Side-chain replacements in a nanobody against mouse THSD7B

The target was a TSP type-1 domain of mouse thrombospondin type-1 domain-containing protein 7B (THSD7B).

Target sequence: PRYSWRTSEWKECQVSLLLEQHDPLWHETGPICGGGIQTREVYCAQSLPATIASRTKEVSRPVERTLCLGPAPSASQLCNVPCS

Starting nanobody, numbered sequentially rather than by an antibody scheme: QVQLVESGGGLVQPGGSLRLSCAASGFTIDSTDFDLLGWFRQAPGQGLEAVAAITVVYGTKYYADSVKGRFTISRDNSKNTLYLQMNSLRAEDTAVYYCAALDVVGYYSSRLKIYWGQGTLVTVSS

In silico complex, binder last:
Amino acid sequence: PRYSWRTSEWKECQVSLLLEQHDPLWHETGPICGGGIQTREVYCAQSLPATIASRTKEVSRPVERTLCLGPAPSASQLCNVPCS
Amino acid sequence: QVQLVESGGGLVQPGGSLRLSCAASGFTIDSTDFDLLGWFRQAPGQGLEAVAAITVVYGTKYYADSVKGRFTISRDNSKNTLYLQMNSLRAEDTAVYYCAALDVVGYYSSRLKIYWGQGTLVTVSS
Repeated sequence: PRYSWRTSEWKECQVSLLLEQHDPLWHETGPICGGGIQTREVYCAQSLPATIASRTKEVSRPVERTLCLGPAPSASQLCNVPCS
Repeated sequence: QVQLVESGGGLVQPGGSLRLSCAASGFTIDSTDFDLLGWFRQAPGQGLEAVAAITVVYGTKYYADSVKGRFTISRDNSKNTLYLQMNSLRAEDTAVYYCAALDVVGYYSSRLKIYWGQGTLVTVSS
């Protein structure tokens, strides 16, 4: 079986998570813009050959993370929401 | 105890350069307990802006559009230090710059842990 890391699309930039930890009063007066964090799902998947309608294709399924060799891709990144 | 201390800020003329340093203690900057190391900035009267980040494991770098091509994030694991090289500085780069380390991989119930430095002031002025 072949195992590989898979990632989802990045979720929306979340300014509130960063602002809450840095400035706990941000939600009272501040704009919902500026620096934030995007997250995504990162999971190990197994690729298997399968035959569908006489064609061979690969299908995949999530598996235990320890089956993937090497470290996982990052599940987060920094982002900015424009203020203007 | 996790600690980040920024240094290297100061007054510089437009077009000039500065290198910021972020010395880490209480953890190693290549520790898999952290997902990202990064720089944020806050100009007077403004909110935080994300400036640059480097992923701990792969060293993948991210830059805000406003700084691409002028700023470079890097790290020296032997000195346990994160750097931000700032070139071609402009007045709009004037801000307090903060170093941060993000623990997102241990976060399954909406509890994010971010460790912040105290900040270093960069003033770009004629």

All structures and binding outcomes were predicted by computation, not measured.

Trial 1 made the replacements T55N+V57G+Y58R in the binder's CDR2. With these in place, the binder was predicted to outperform the starting design. N55 lay against target S74, as threonine had, and added a hydrogen bond to it. G57 gave up most of valine's contact with target P71. R58 kept tyrosine's hydrogen bond to the target P71 backbone and its packing on P71 and P73, and also reached A72. Binder D35 gained a hydrogen bond to the target A75 backbone. Flexible polar side chains may have suited this loop, though no single replacement could be credited. The variant became the working design.

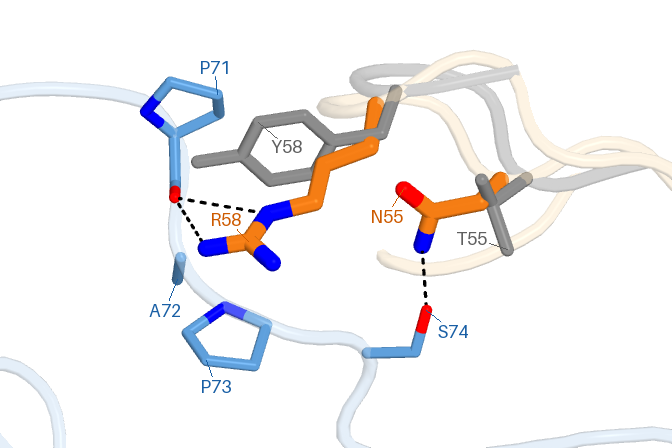
Y58R and T55N beside target P71, A72, P73 and S74, with old side chains gray, new ones orange and target residues blue. Each close-up shows one of several predicted models, with close polar atoms joined by dashes; some don't hold up in repeat predictions, and the text doesn't count them.

Trial 2 tested R58H+Y108F+I114L. Due to these replacements, the predicted interaction was undermined. H58 exchanged arginine's hydrogen bond to target P71 for bonds to A72 and S74. In CDR3, L114 retained isoleucine's packing against target L18, Q21 and I37 but lost its backbone hydrogen bond to Q21. Binder position 108 only grazed the target with either ring. The new bonds apparently did not offset the losses, and the variant was dropped.

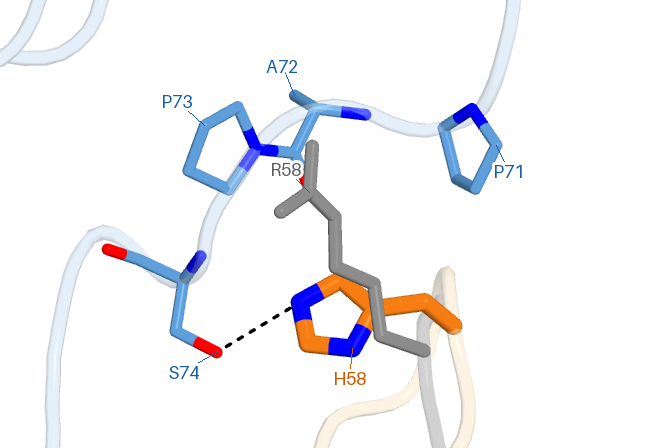
R58H beside target P71, A72, P73 and S74.

Trial 3 introduced L102V in CDR3. Modelled in complex with the target, this variant was seemingly a stronger binder. Valine rested on target I37 just as leucine had, while binder F40 gained contact with target G35 and I37, and binder L112 with target T39. The shorter hydrophobic side chain may have let its neighbours settle closer. L102V joined the working design.

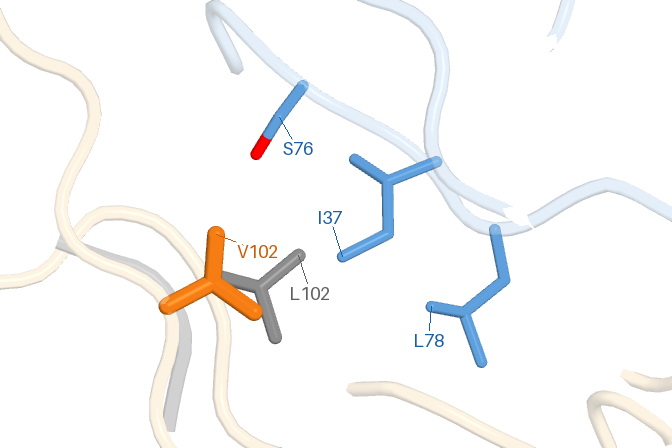
L102V with target I37, S76 and L78.

Trial 4 combined L36A+S109W. With these, the binder was predicted to hold the target slightly more firmly. In CDR1, leucine had leaned on target S76 and Q77, whereas A36 only brushed S76. Binder S109 had hydrogen-bonded to target T39 and R40, whereas W109 found no lasting partner. Binder N55 also lost its bond to target S74. These losses did not explain the small gain. Both replacements were carried forward.

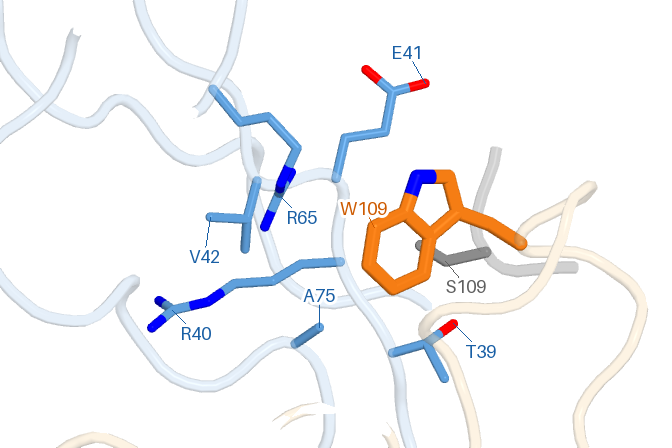
S109W with target T39, R40, E41, V42, R65 and A75.

Trial 5 tested R58H+V104I. With this pair in place, the modelled binder underperformed the working design. H58 preserved the hydrogen bond and packing at target P71 but no longer covered A72 and P73. I104 extended valine's contact with target A75 to S76. The reduced coverage of the loop possibly outweighed that addition. Neither replacement was kept.

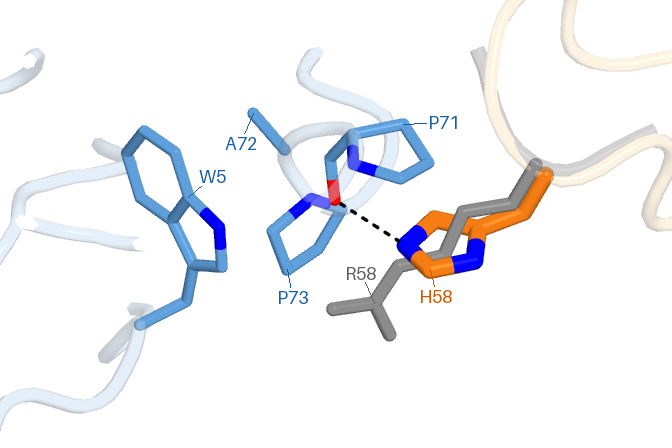
R58H with target W5, P71, A72 and P73.

Trial 6 placed G106D+K113E+I114M in CDR3. Due to these, the computed interaction was severely undermined. The binder could not be placed reliably, so its new contacts were unknown. Of the replaced residues, only I114 had been firmly engaged, against target L18, Q21 and I37. Either its loss or the added negative charge could have been responsible. The working design stood.

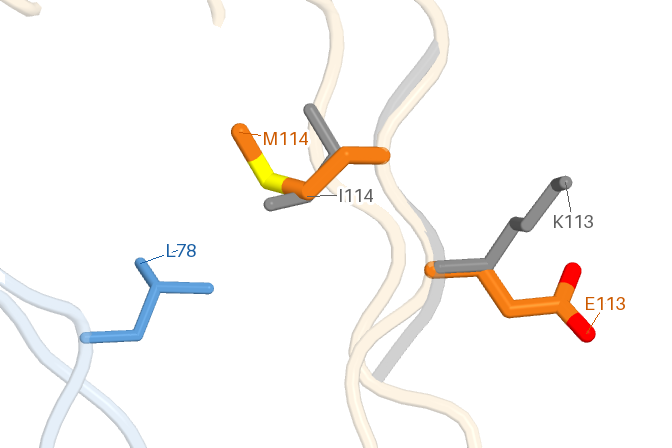
I114M and K113E with target L78, the old binder laid onto the new pose.

Trial 7 examined R58H alone. The modelled variant was seemingly a weaker binder. Histidine hydrogen-bonded to the backbone of target A72 as well as P71, but lost arginine's packing on A72 and P73. Binder N55 traded packing on target S74 for a hydrogen bond. Extra hydrogen bonds were therefore not enough, which suggested that arginine's long chain was useful for lying along this proline-rich stretch. R58 was retained.

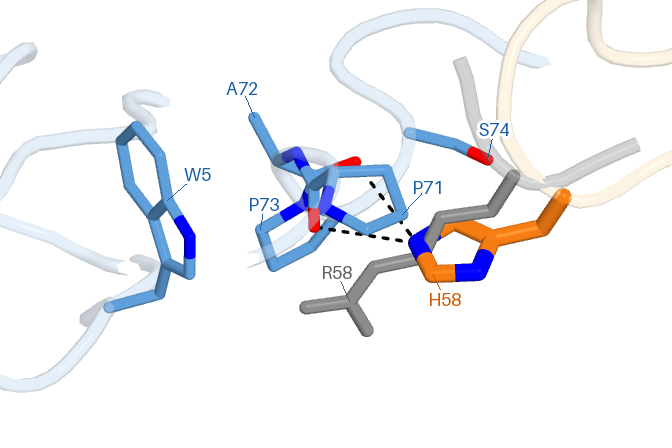
R58H with target W5 and P71 through S74.

Trial 8 made I114A. With it, the binder was predicted to hold the target less firmly. Alanine scarcely reached target L18, Q21 and I37, which isoleucine had covered, and the backbone hydrogen bonds from binder positions 112 and 114 to target Q21 both disappeared. Isoleucine's hydrophobic bulk probably both filled this patch and positioned the CDR3 backbone. The replacement was discarded.

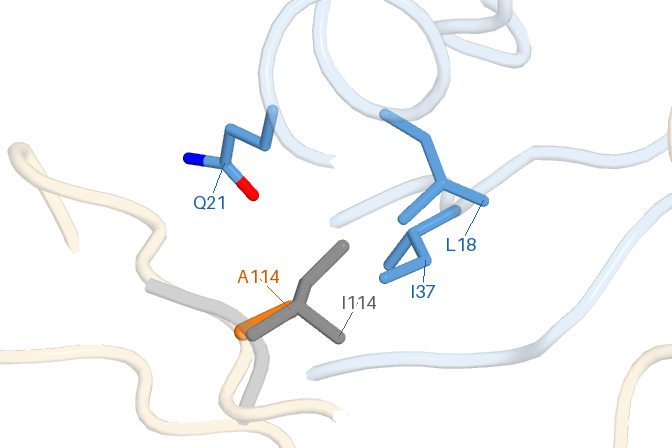
I114A with target L18, Q21 and I37.

Trial 9 tested R58V+L112V+K113S. With these in place, the binder was predicted to underperform the working design. V58 touched only target P71, without arginine's hydrogen bond. V112 preserved leucine's contacts with target L17, Q21 and I37, and S113 lost only a marginal touch on Q21. Binder I114, although unchanged, lost its packing on target L18 and its bond to Q21. The cost could have arisen in either binder loop, and nothing was carried forward.

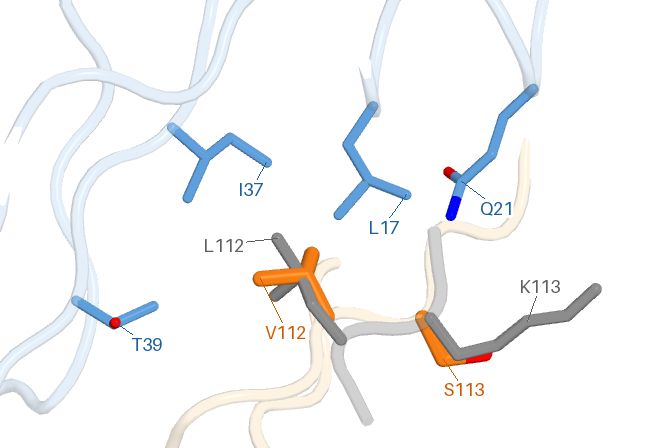
L112V and K113S with target L17, Q21, I37 and T39.

Trial 10 introduced D35T+A36R+A53L. Due to these, the predicted interaction was greatly weakened, and no dependable binding arrangement emerged. Binder D35 had packed along target S74 to S76 and hydrogen-bonded to A75 and S76. The small binder residues A36 and A53 had sat by target S76 and L78, respectively. Broken hydrogen bonds and crowding by larger side chains were both plausible causes. The variant was set aside.

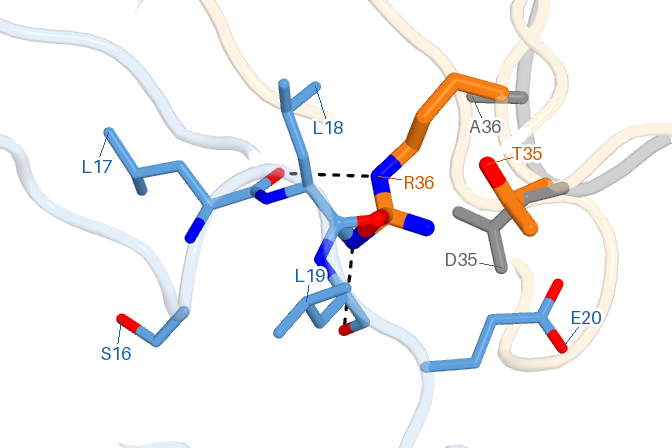
D35T and A36R with target S16 through E20, the old binder laid onto the new pose.

Trial 11 paired D35S+R58M. Modelled with the target, this variant appeared to be a much weaker binder. S35 kept a hydrogen bond to target S76 but lost aspartate's packing and its bonds to the A75 and S76 backbone. M58 lay on target A72 and P73 but let go of P71. A hydroxyl cannot reproduce a carboxylate's network, and methionine's side chain has no hydrogen-bond donor, so both may have loosened the grip on the target backbone. Neither was adopted.

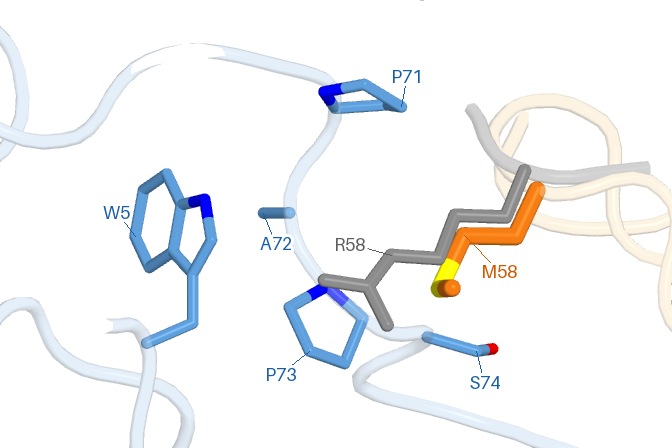
R58M with target W5 and P71 through S74.

Trial 12 made K113R+I114L. With these, the modelled binder held the target less firmly. Where lysine had hardly engaged, R113 formed a salt bridge with target E20. L114 kept contact with target I37 but moved from L18 and Q21 to L17, losing its backbone hydrogen bond. Binder framework residues F40 and L48 also came off target L18. The salt bridge apparently could not compensate for a poorer fit against the target helix. The working design was unchanged.

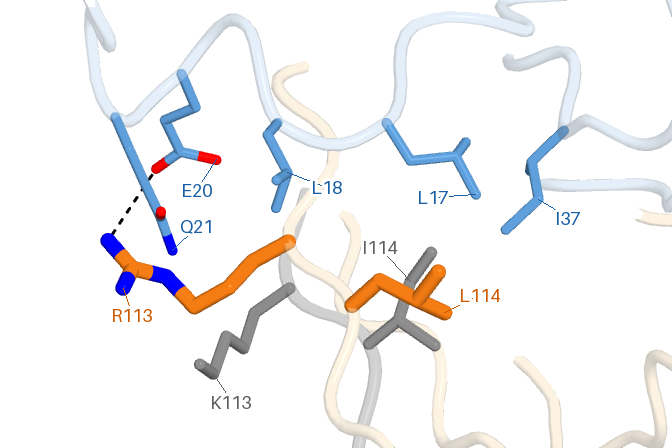
I114L and K113R with target L17, L18, E20, Q21 and I37.

Trial 13 tested A36L+I114W. With both in place, the binder was predicted to fall far short of the working design. L36 recovered its earlier contacts with target S76 and Q77. W114 met target S16 and I37, giving up L18 and Q21, and the binder shifted, its F40 and L48 moving from target L18 to L17. The indole ring may have been too large for isoleucine's space. The pair was dropped.

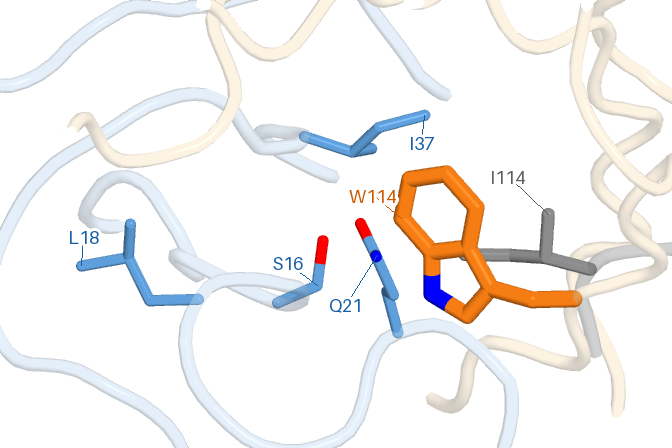
I114W with target S16, L18, Q21 and I37.

Trial 14 combined R58H+W109S+I114P. Due to these, the computed interaction was sharply undermined. Here H58 kept all of arginine's contacts and added a bond to the target A72 backbone, while binder position 109 remained unengaged. P114 still touched target L18 and I37 but lost both packing and hydrogen bonding with Q21. Proline constrains the backbone and lacks an amide hydrogen, making it a likely contributor, although its effect was not isolated. None of these was kept.

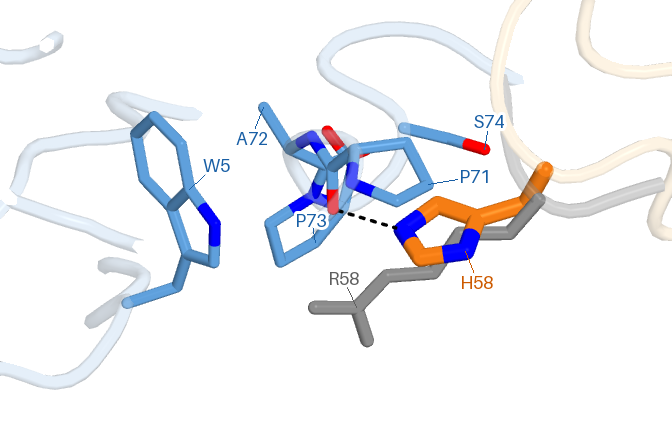
R58H with target W5, P71, A72, P73 and S74.

Trial 15 made L112R. With it, the binder was predicted to hold the target far less firmly. R112 kept the backbone hydrogen bond to target Q21 but left L17 and I37 for T39, A75 and S76. Binder R111 gained a salt bridge with target E20. The new, largely polar contacts seemed a poor substitute for leucine's hydrophobic packing, and L112 was retained.

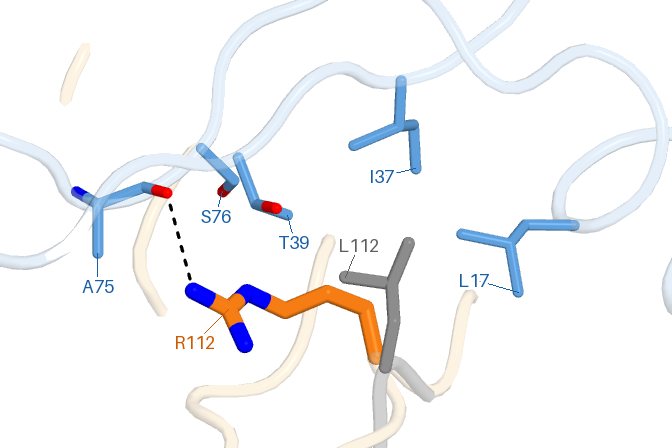
L112R with target L17, I37, T39, A75 and S76.

The best design overall was the working design from trial 4, carrying L36A+T55N+V57G+Y58R+L102V+S109W. It was predicted to bind far better than the starting nanobody, with moderate confidence in the modelled interface.

Final sequence: QVQLVESGGGLVQPGGSLRLSCAASGFTIDSTDFDALGWFRQAPGQGLEAVAAINVGRGTKYYADSVKGRFTISRDNSKNTLYLQMNSLRAEDTAVYYCAAVDVVGYYWSRLKIYWGQGTLVTVSS

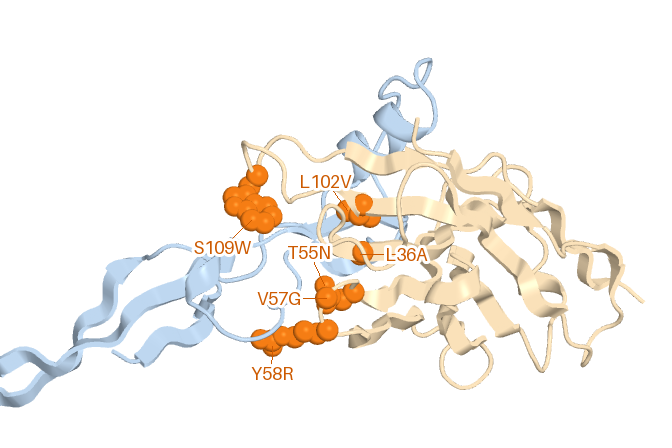
The whole final complex, with the target pale blue, the binder pale orange and side chains that differ from the start as orange spheres.

The predictions favored a binder that covered target L17, L18, I37 and L78 with closely fitted hydrophobic side chains. In CDR3 this meant a compact valine at 102, leucine at 112 and isoleucine at 114, with the backbone at 112 and 114 hydrogen-bonded to target Q21. Binder framework residues F40, L48, A50 and W116, never varied, extended this surface over target L18, H22 and L78. Along target P71 to S76, the predictions favored polar side chains that both packed and bonded to the backbone, namely aspartate at binder position 35 and arginine at 58. Binder A36, N55, G57 and W109 were supported only in combination.

As single replacements, histidine at 58, arginine at 112 and alanine at 114 were disfavored, as was every combination that replaced binder D35 or I114. In general, the predictions argued against giving up the snug packing around target L17, L18 and I37 for an extra hydrogen bond or salt bridge.